# Shaping a nanobody against a Blautia DNA-binding protein

The target was a DNA-binding protein from an unclassified Blautia, possibly just one domain of it.

Target sequence: MSILQRTKGNNLDSDKILLSVKEASELTGISERKLRDLMNESNFKVQIGRRTMIHRKKFERWIDQHTCIF

Starting nanobody (VHH): QVQLVESGGGLVQAGGSLRLSCAASGRTDGIFVMGWFRQAPGKERESVAAILGSPSGTHYADSVKGRFTISRDNSKNTVYLQMNSLKPEDTAVYYCAALALSDDYPTELELYWGQGTQVTVSS

Structure prediction before any mutation:
Amino acid sequence: MSILQRTKGNNLDSDKILLSVKEASELTGISERKLRDLMNESNFKVQIGRRTMIHRKKFERWIDQHTCIF
Amino acid sequence: QVQLVESGGGLVQAGGSLRLSCAASGRTDGIFVMGWFRQAPGKERESVAAILGSPSGTHYADSVKGRFTISRDNSKNTVYLQMNSLKPEDTAVYYCAALALSDDYPTELELYWGQGTQVTVSS
Repeated sequence: MSILQRTKGNNLDSDKILLSVKEASELTGISERKLRDLMNESNFKVQIGRRTMIHRKKFERWIDQHTCIF
Repeated sequence: QVQLVESGGGLVQAGGSLRLSCAASGRTDGIFVMGWFRQAPGKERESVAAILGSPSGTHYADSVKGRFTISRDNSKNTVYLQMNSLKPEDTAVYYCAALALSDDYPTELELYWGQGTQVTVSS
């Protein structure tokens, strides 16, 4: 069971498909700089013109895959 | 690199309380999850509680729910475990752990451990 499923106290809008980098930073505690580096090597980066966004479901899946030890 | 230093362990009577602290230092801006594990004599190390972000998410082992509370102070990169209603079964070495993004490989995480702090609950 993932920490995100167990921690459903996060108040992010559950209808959002895309997150800003700032929103993802608030969710995880990772700095925006490190998140931007992570996104460049990921399947959850979404580029819309000049805006860089995060695909929420793919990002949550990435989190689940990498936090199982807890 | 991240260094973790635990404090707050000790001897307490059953029903009592302790608060553990874990301070992270070094390159802490990539820390993703912090949490606590424990290992009792003759048992395997087990997850106790974890926190993702601050305070975006927490997890607790079933055996500690309602008694233990994990919290995080982002400005100090410190995680706390408030342990209430302690039982002799909670006796263990408690280890702080942190999962952090690698500086060299952005999609990889590195797992760091503290040296542990002893908690002993007498009946």

The site was largely helical, spanning the target's N-terminus, the stretch from Glu26 to Glu41 and the C-terminal residues from Trp62 to Phe70. Numbering runs sequentially along each chain rather than by an antibody scheme. All structures and outcomes here were computed, and none was measured. Each mutant was built on, and compared with, the current lead, initially the starting nanobody.

## 1. p.Ser56Arg/p.Thr58Ile

In CDR2, Ser56 hydrogen-bonded to the backbone of target Leu27, while Thr58 grazed target Arg6 and Thr7. Predicted binding was essentially unchanged, and the edits were dropped. Arg56 lay against target Asn10 and Leu27, with a backbone hydrogen bond to Asn10, and Ile58 stayed peripheral. One polar contact had apparently replaced another.

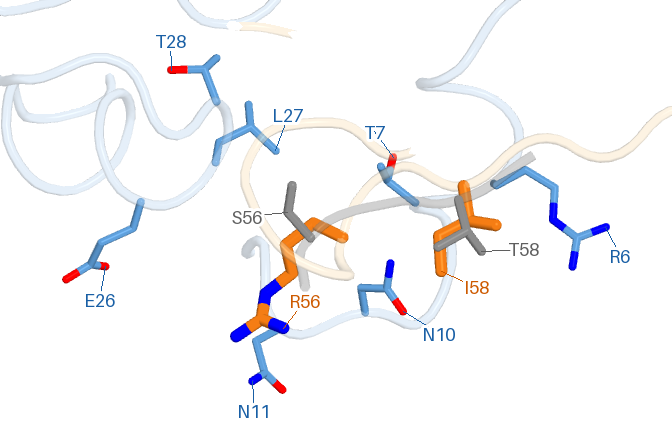
p.Ser56Arg/p.Thr58Ile near target Arg6, Asn10 and Leu27, with old side chains gray, new ones orange and target residues blue. Throughout, dashed lines are the polar contacts of just the one model drawn; only those that persist from model to model count as bonds in the text.

## 2. p.Ile31Val/p.Gly35Ser/p.Gly57Ala

All three contacts were marginal: Ile31 with target residues 28–30, Gly35 with target Phe70, and Gly57 with target Thr7. This mutant was a far poorer predicted binder and was discarded. No reliable complex emerged, leaving the cause unclear.

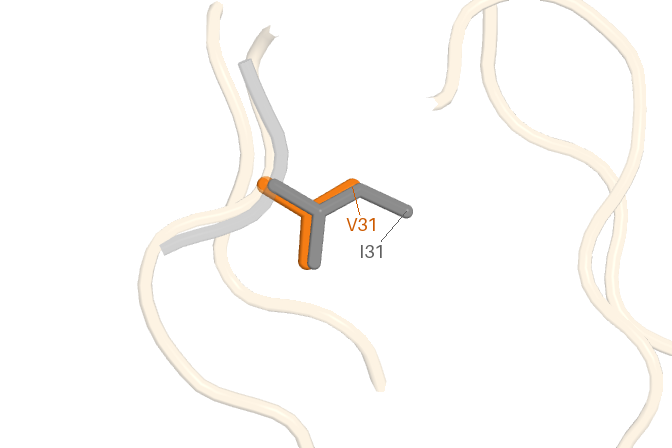
p.Ile31Val overlaid on the earlier design's pose, with no target residue near enough to draw.

## 3. p.Gly30Tyr

Gly30 in CDR1 brushed target Ile30 and Lys34. Predicted affinity was lower, so glycine stayed. The mutant's placement was uncertain, but the loop may need glycine's small size or backbone freedom.

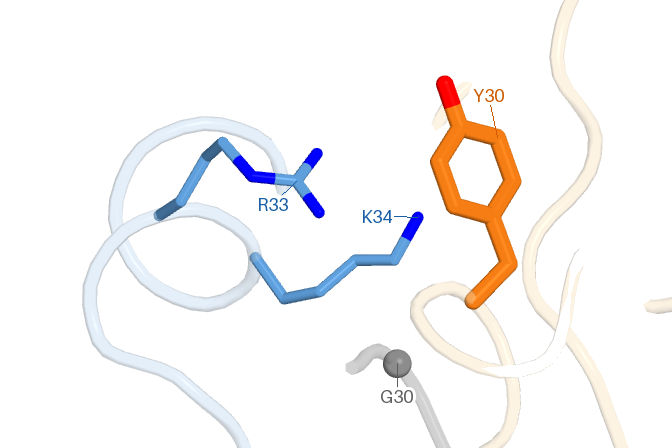
p.Gly30Tyr beside target Arg33 and Lys34.

## 4. p.Leu52Met/p.Gly57Leu

In CDR2, Leu52 rested on target Ile3, Leu4 and Thr28, while Gly57 scarcely reached target Thr7. Predicted binding was improved, making this the current lead. Met52 kept those partners and added target Ile63, and Leu57 met target Leu4 and Leu27. Together they probably covered this hydrophobic patch more fully.

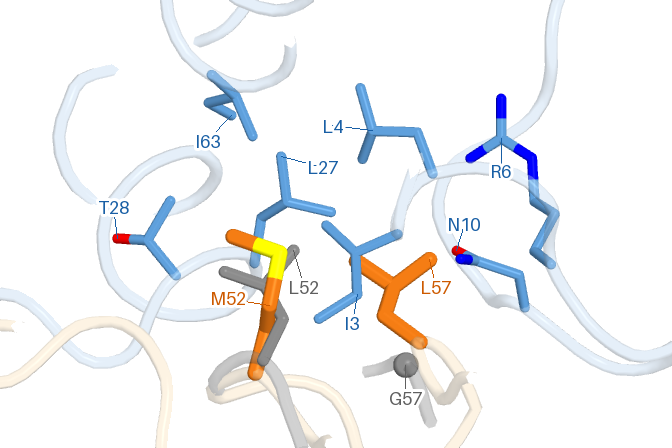
p.Leu52Met/p.Gly57Leu among target Ile3, Leu4, Leu27, Thr28 and Ile63.

## 5. p.Ser54Thr/p.Ala97Val/p.Leu99Phe

Ser54 made backbone-to-backbone hydrogen bonds with target Glu26 and Leu27. In CDR3, Ala97 and Leu99 both contacted target Phe70, and Leu99 also met target Thr67. Predicted affinity was much lower, and the lead stood. No trustworthy arrangement was found, though two larger side chains might have crowded Phe70.

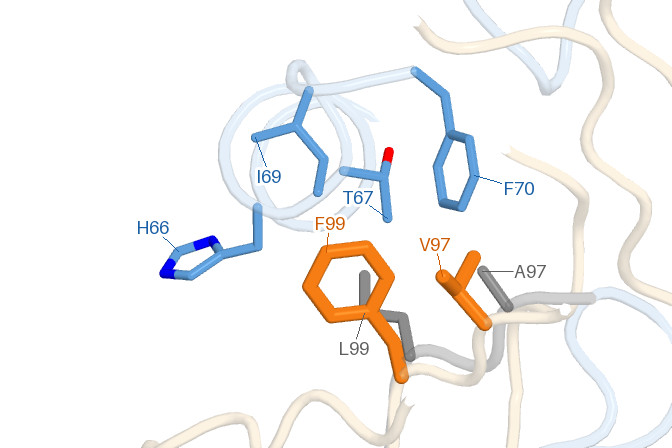
p.Ala97Val/p.Leu99Phe near target His66, Thr67, Ile69 and Phe70.

## 6. p.Leu109Pro

Leu109 in CDR3 leaned on target His66. The mutant was a better predicted binder and became the current lead. Pro109 contacted both target Trp62 and His66, and binder Leu99 also reached His66, although a few CDR1 and CDR2 contacts disappeared. Proline restricts the backbone and may have held CDR3 in a favorable shape.

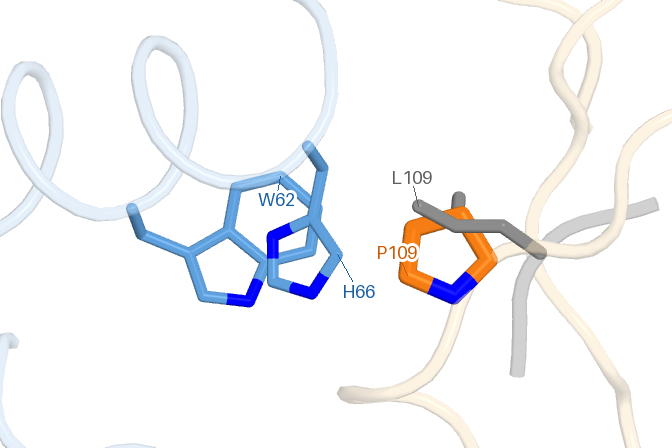
p.Leu109Pro against target Trp62 and His66.

## 7. p.Thr107Ser

Thr107 in CDR3 touched target Leu38 and Glu41 and made backbone hydrogen bonds to target Trp62 and His66. Predicted binding was about the same, so the edit was not kept. Ser107 hydrogen-bonded to Glu41 but gave up the other partners, apparently an even exchange.

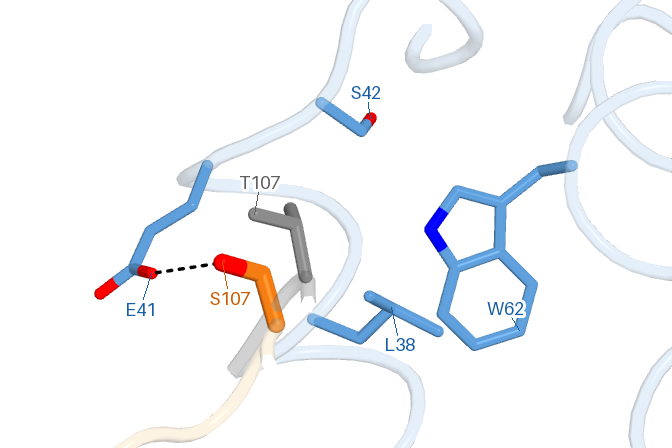
p.Thr107Ser near target Leu38, Glu41 and Trp62.

## 8. p.Asp29Glu/p.Met52Trp/p.His59Ile

Asp29 in CDR1 formed a salt bridge with target Arg33 and touched target Lys34. Met52 covered its hydrophobic patch, and His59 contacted target Ile3 and hydrogen-bonded to target Arg6 and the Phe70 backbone. Predicted binding was reduced, and the mutant was set aside. Glu29 lost the bridge, Trp52 retained only Ile3, and Ile59 could not make side-chain hydrogen bonds. Any of these could have mattered.

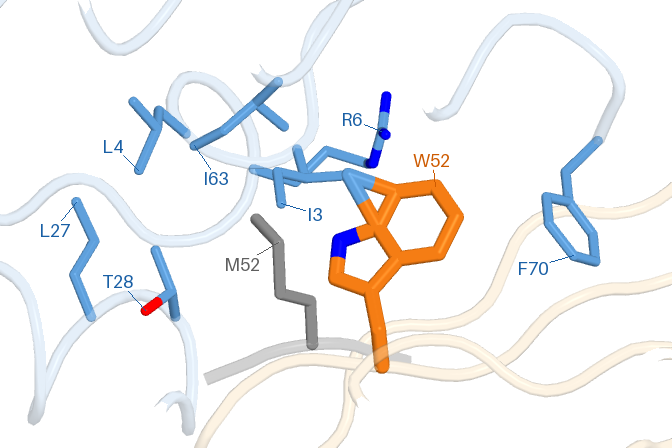
p.Met52Trp near target Ile3, Leu4, Thr28 and Ile63.

## 9. p.Ser102Gly/p.Thr107Ser/p.Glu108Arg

In CDR3, Ser102 had no stable partner, Thr107 lay on target Leu38 and Glu41, and Glu108 skimmed target His66. Predicted affinity was higher, and all three edits entered the current lead. Ser107 made side-chain and backbone hydrogen bonds to Glu41, Gly102 grazed target Lys34, and Arg108 had no lasting contact. Since Ser107 alone had been neutral, the gain probably required at least one other edit, perhaps through loop shape.

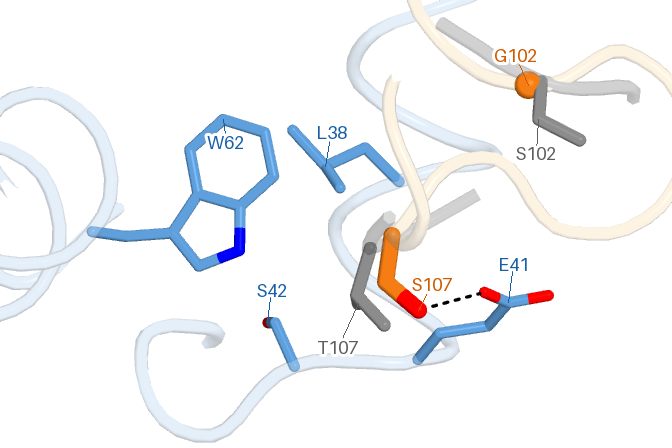
p.Ser102Gly/p.Thr107Ser with target Leu38, Glu41 and Trp62.

## 10. p.Asp29Lys/p.Ser54Gly/p.Pro106Gly

Asp29 engaged target Ser31, Arg33 and Lys34, Ser54 bonded to the backbone of target Glu26, and Pro106 sat against target Asp37, Leu38 and Glu41. Predicted binding was sharply reduced, leaving the lead in place. Gly54 preserved its backbone bond, but Lys29 disengaged and Gly106 hardly touched the target. Charge repulsion and the missing proline ring were both plausible causes.

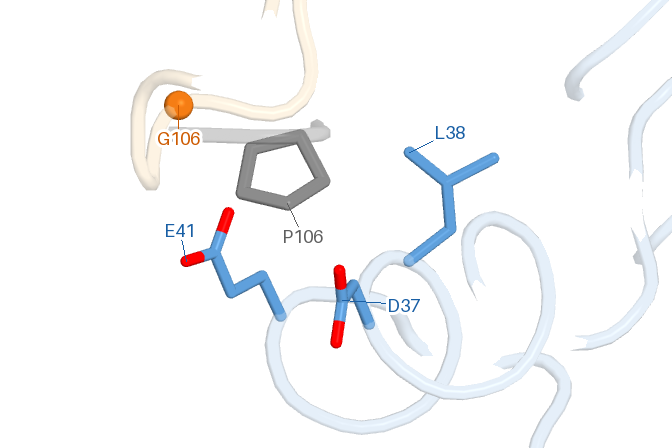
p.Pro106Gly facing target Asp37, Leu38 and Glu41.

## 11. p.Val33Ile

Val33 in CDR1 contacted target Thr67 and Phe70. Predicted affinity was similar, and valine was retained. Ile33 additionally reached target Ile3, but binder Leu99 lost Thr67. The extra carbon seemed tolerated without a net benefit.

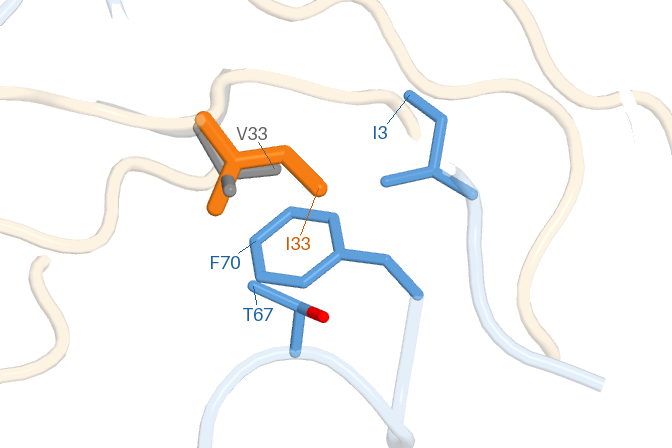
p.Val33Ile among target Ile3, Thr67 and Phe70.

## 12. p.His59Ser/p.Leu101Arg/p.Ser107Asp

His59 touched target Ile3 and Arg6, Leu101 nestled among target Ile30, Lys34, Leu38 and Trp62, and Ser107 bonded to target Glu41. The result was a much poorer predicted binder and was not kept. Without a dependable structure, one could only suspect arginine's charge in a mostly hydrophobic spot, or repulsion between Asp107 and Glu41.

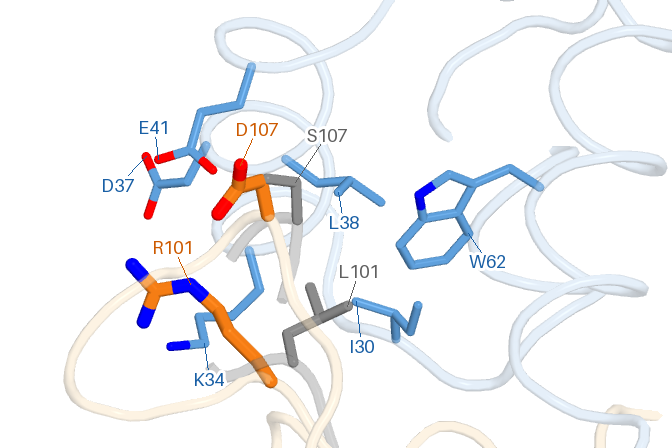
p.Leu101Arg/p.Ser107Asp overlaid on the earlier design's pose, near target Ile30, Leu38, Glu41 and Trp62.

## 13. p.Met52Leu/p.Tyr105Ser/p.Pro109Leu

Met52 contacted target Ile3, Leu4, Thr28 and Ile63, Tyr105 grazed target Glu41, and Pro109 met target Trp62 and His66. Predicted affinity was far lower, and the lead held. Leu52 touched only target Leu27 and Thr28, while Ser105 hydrogen-bonded to Glu41. Leu109 kept both partners, but binder Leu99 lost target His66 and Thr67, suggesting that proline had helped position neighboring CDR3 residues.

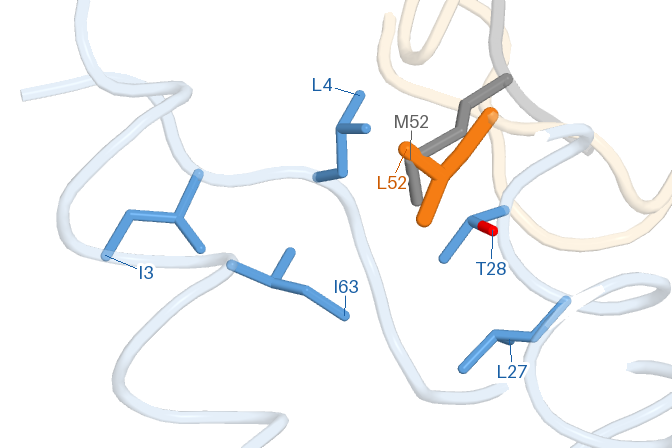
p.Met52Leu near target Ile3, Leu4, Leu27, Thr28 and Ile63.

## 14. p.Leu99Gly/p.Ser107Thr

Leu99 spanned target His66, Thr67 and Phe70, and Ser107 bonded to target Glu41. Predicted binding was greatly reduced, so neither edit survived. Gly99 only brushed Phe70, and Thr107 touched target Leu38 instead of Glu41. Because serine and threonine had earlier been interchangeable, losing the leucine side chain was the likelier cause.

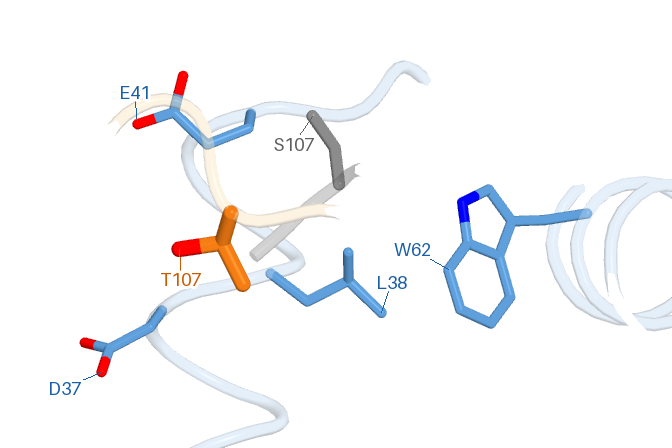
p.Ser107Thr beside target Leu38, Glu41 and Trp62.

## 15. p.Gly30Thr/p.Ala97Pro/p.Pro109Gln

Gly30 skirted target Ile30 and Lys34, Ala97 touched target Phe70, and Pro109 rested on target Trp62 and His66. This far poorer predicted binder was discarded. Pro97 kept Phe70, and Gln109 bonded to the His66 backbone but lost Trp62. Thr30 found no steady partner, and binder Asp29 and Phe32 shed contacts, so both CDR1 and CDR3 may have been disturbed.

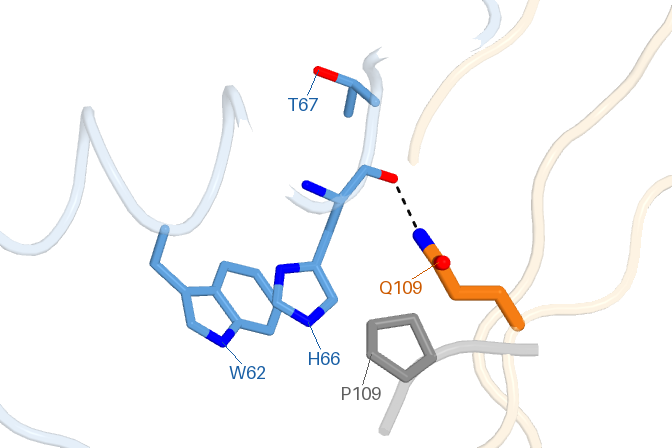
p.Pro109Gln near target Trp62, His66 and Thr67.

## 16. p.Pro109His

Pro109, still against target Trp62 and His66, was now changed alone. Predicted affinity was markedly lower, and proline remained. His109 touched only His66, while binder Leu99, Leu101 and Pro106 each lost a partner. These scattered losses supported the idea that proline organized the loop.

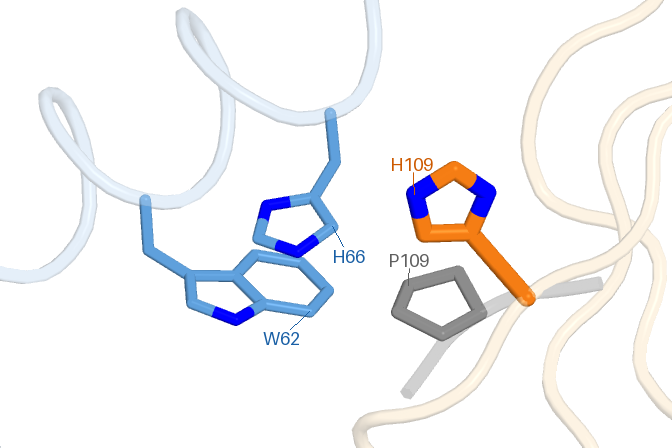
p.Pro109His facing target Trp62 and His66.

## 17. p.Leu57Gly/p.Gly102Ser/p.Arg108Glu

Leu57 by now lay on target Ile3 and Thr7, Gly102 grazed target Lys34, and Arg108 had no stable partner. Restoring the three starting residues reduced predicted binding, so the lead was unchanged. Gly57 made only glancing contacts, and binder His59 lost Ile3. Weaker CDR2 packing was plausible, though Ser102 and Glu108, neither steadily touching the target, could have contributed indirectly.

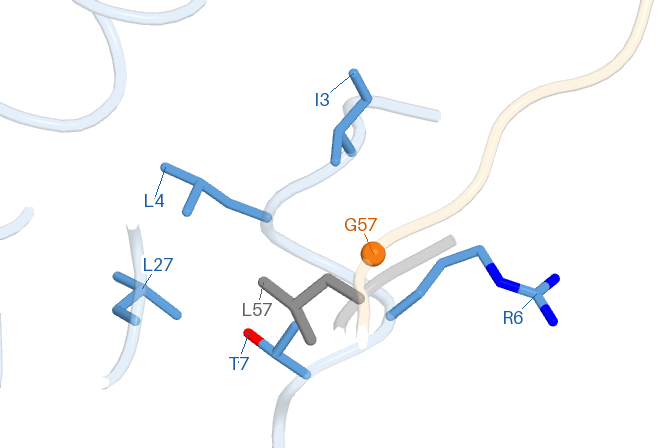
p.Leu57Gly near target Ile3, Arg6 and Thr7.

## 18. p.Gly30Leu/p.Met52Val/p.Ser54Arg

Gly30 lay near target Lys34, Met52 covered the patch around target Leu4, and Ser54 bonded to the backbone of target Glu26. Predicted binding was strongly reduced, and the edits were dropped. Leu30 touched Lys34, but binder Asp29 lost that contact. Val52 reached only target Ile3, probably being too short, and Arg54 lost the backbone bond without forming a salt bridge.

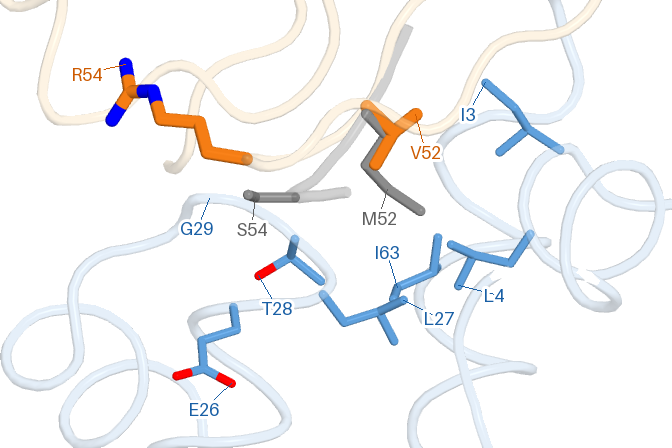
p.Met52Val/p.Ser54Arg near target Ile3, Leu4, Glu26 and Thr28.

## 19. p.Asp29Ser/p.Leu99Asn/p.Leu111Tyr

Asp29 formed its salt bridge with target Arg33, while Leu99 and Leu111 both contacted target Phe70. The mutant was a far poorer predicted binder and was not adopted. Its position on the target was unresolved, but removing the charge or putting polar groups beside Phe70 might have been responsible.

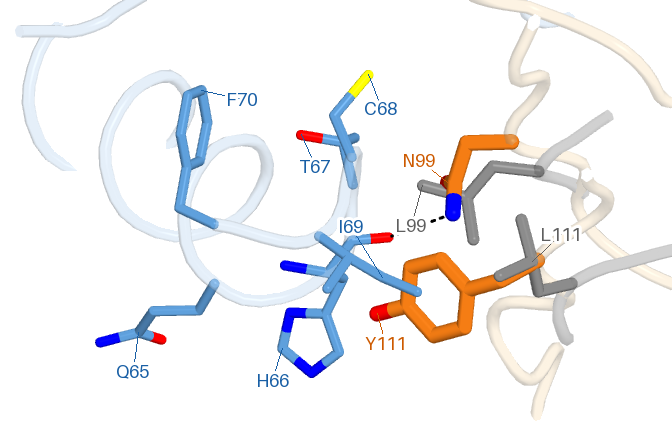
p.Leu99Asn/p.Leu111Tyr near target His66, Thr67, Ile69 and Phe70.

## The final design and what the target wants

Mutant 9 was the best overall, a far better predicted binder than the start, with a confidently modelled interface. It carried p.Leu52Met/p.Gly57Leu/p.Ser102Gly/p.Thr107Ser/p.Glu108Arg/p.Leu109Pro.

Final sequence: QVQLVESGGGLVQAGGSLRLSCAASGRTDGIFVMGWFRQAPGKERESVAAIMGSPSLTHYADSVKGRFTISRDNSKNTVYLQMNSLKPEDTAVYYCAALALGDDYPSRPELYWGQGTQVTVSS

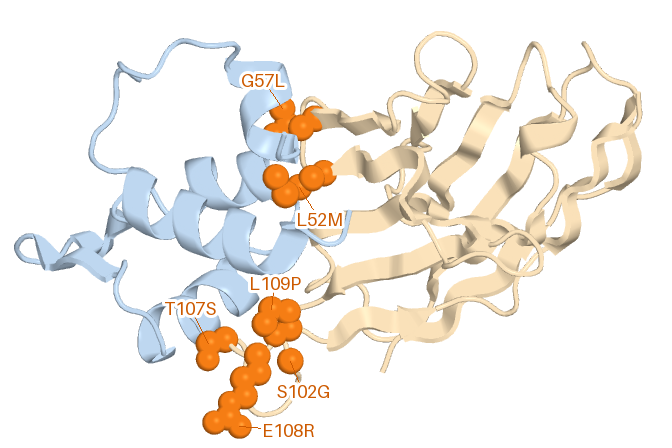
The whole final complex, with the target pale blue, the binder pale orange and side chains differing from the start as orange spheres.

The predictions favored well-fitted hydrophobic coverage. Target Phe70 was surrounded by binder Val33, Ala50, Ala97, Leu99, Leu111 and framework Phe37 and Ser47. Binder Phe32 and Leu101 covered target Ile30 and Trp62, while the flexible Met52, paired with Leu57, suited the target's N-terminal patch, aided by binder His59. The clearest single preference was proline at binder position 109, against target Trp62 and His66.

At the polar edges, the predictions favored keeping binder Asp29 opposite target Arg33, and Pro106 followed by a small hydroxyl-bearing residue near target Glu41. Binder position 33 accepted valine or isoleucine.

They argued against replacing binder Pro109 or enlarging Gly30. More tentatively, since these edits came in groups, they disfavored changing the size of binder Met52, making Leu99 or Leu101 small or polar, and setting like charges against target Arg33 or Glu41.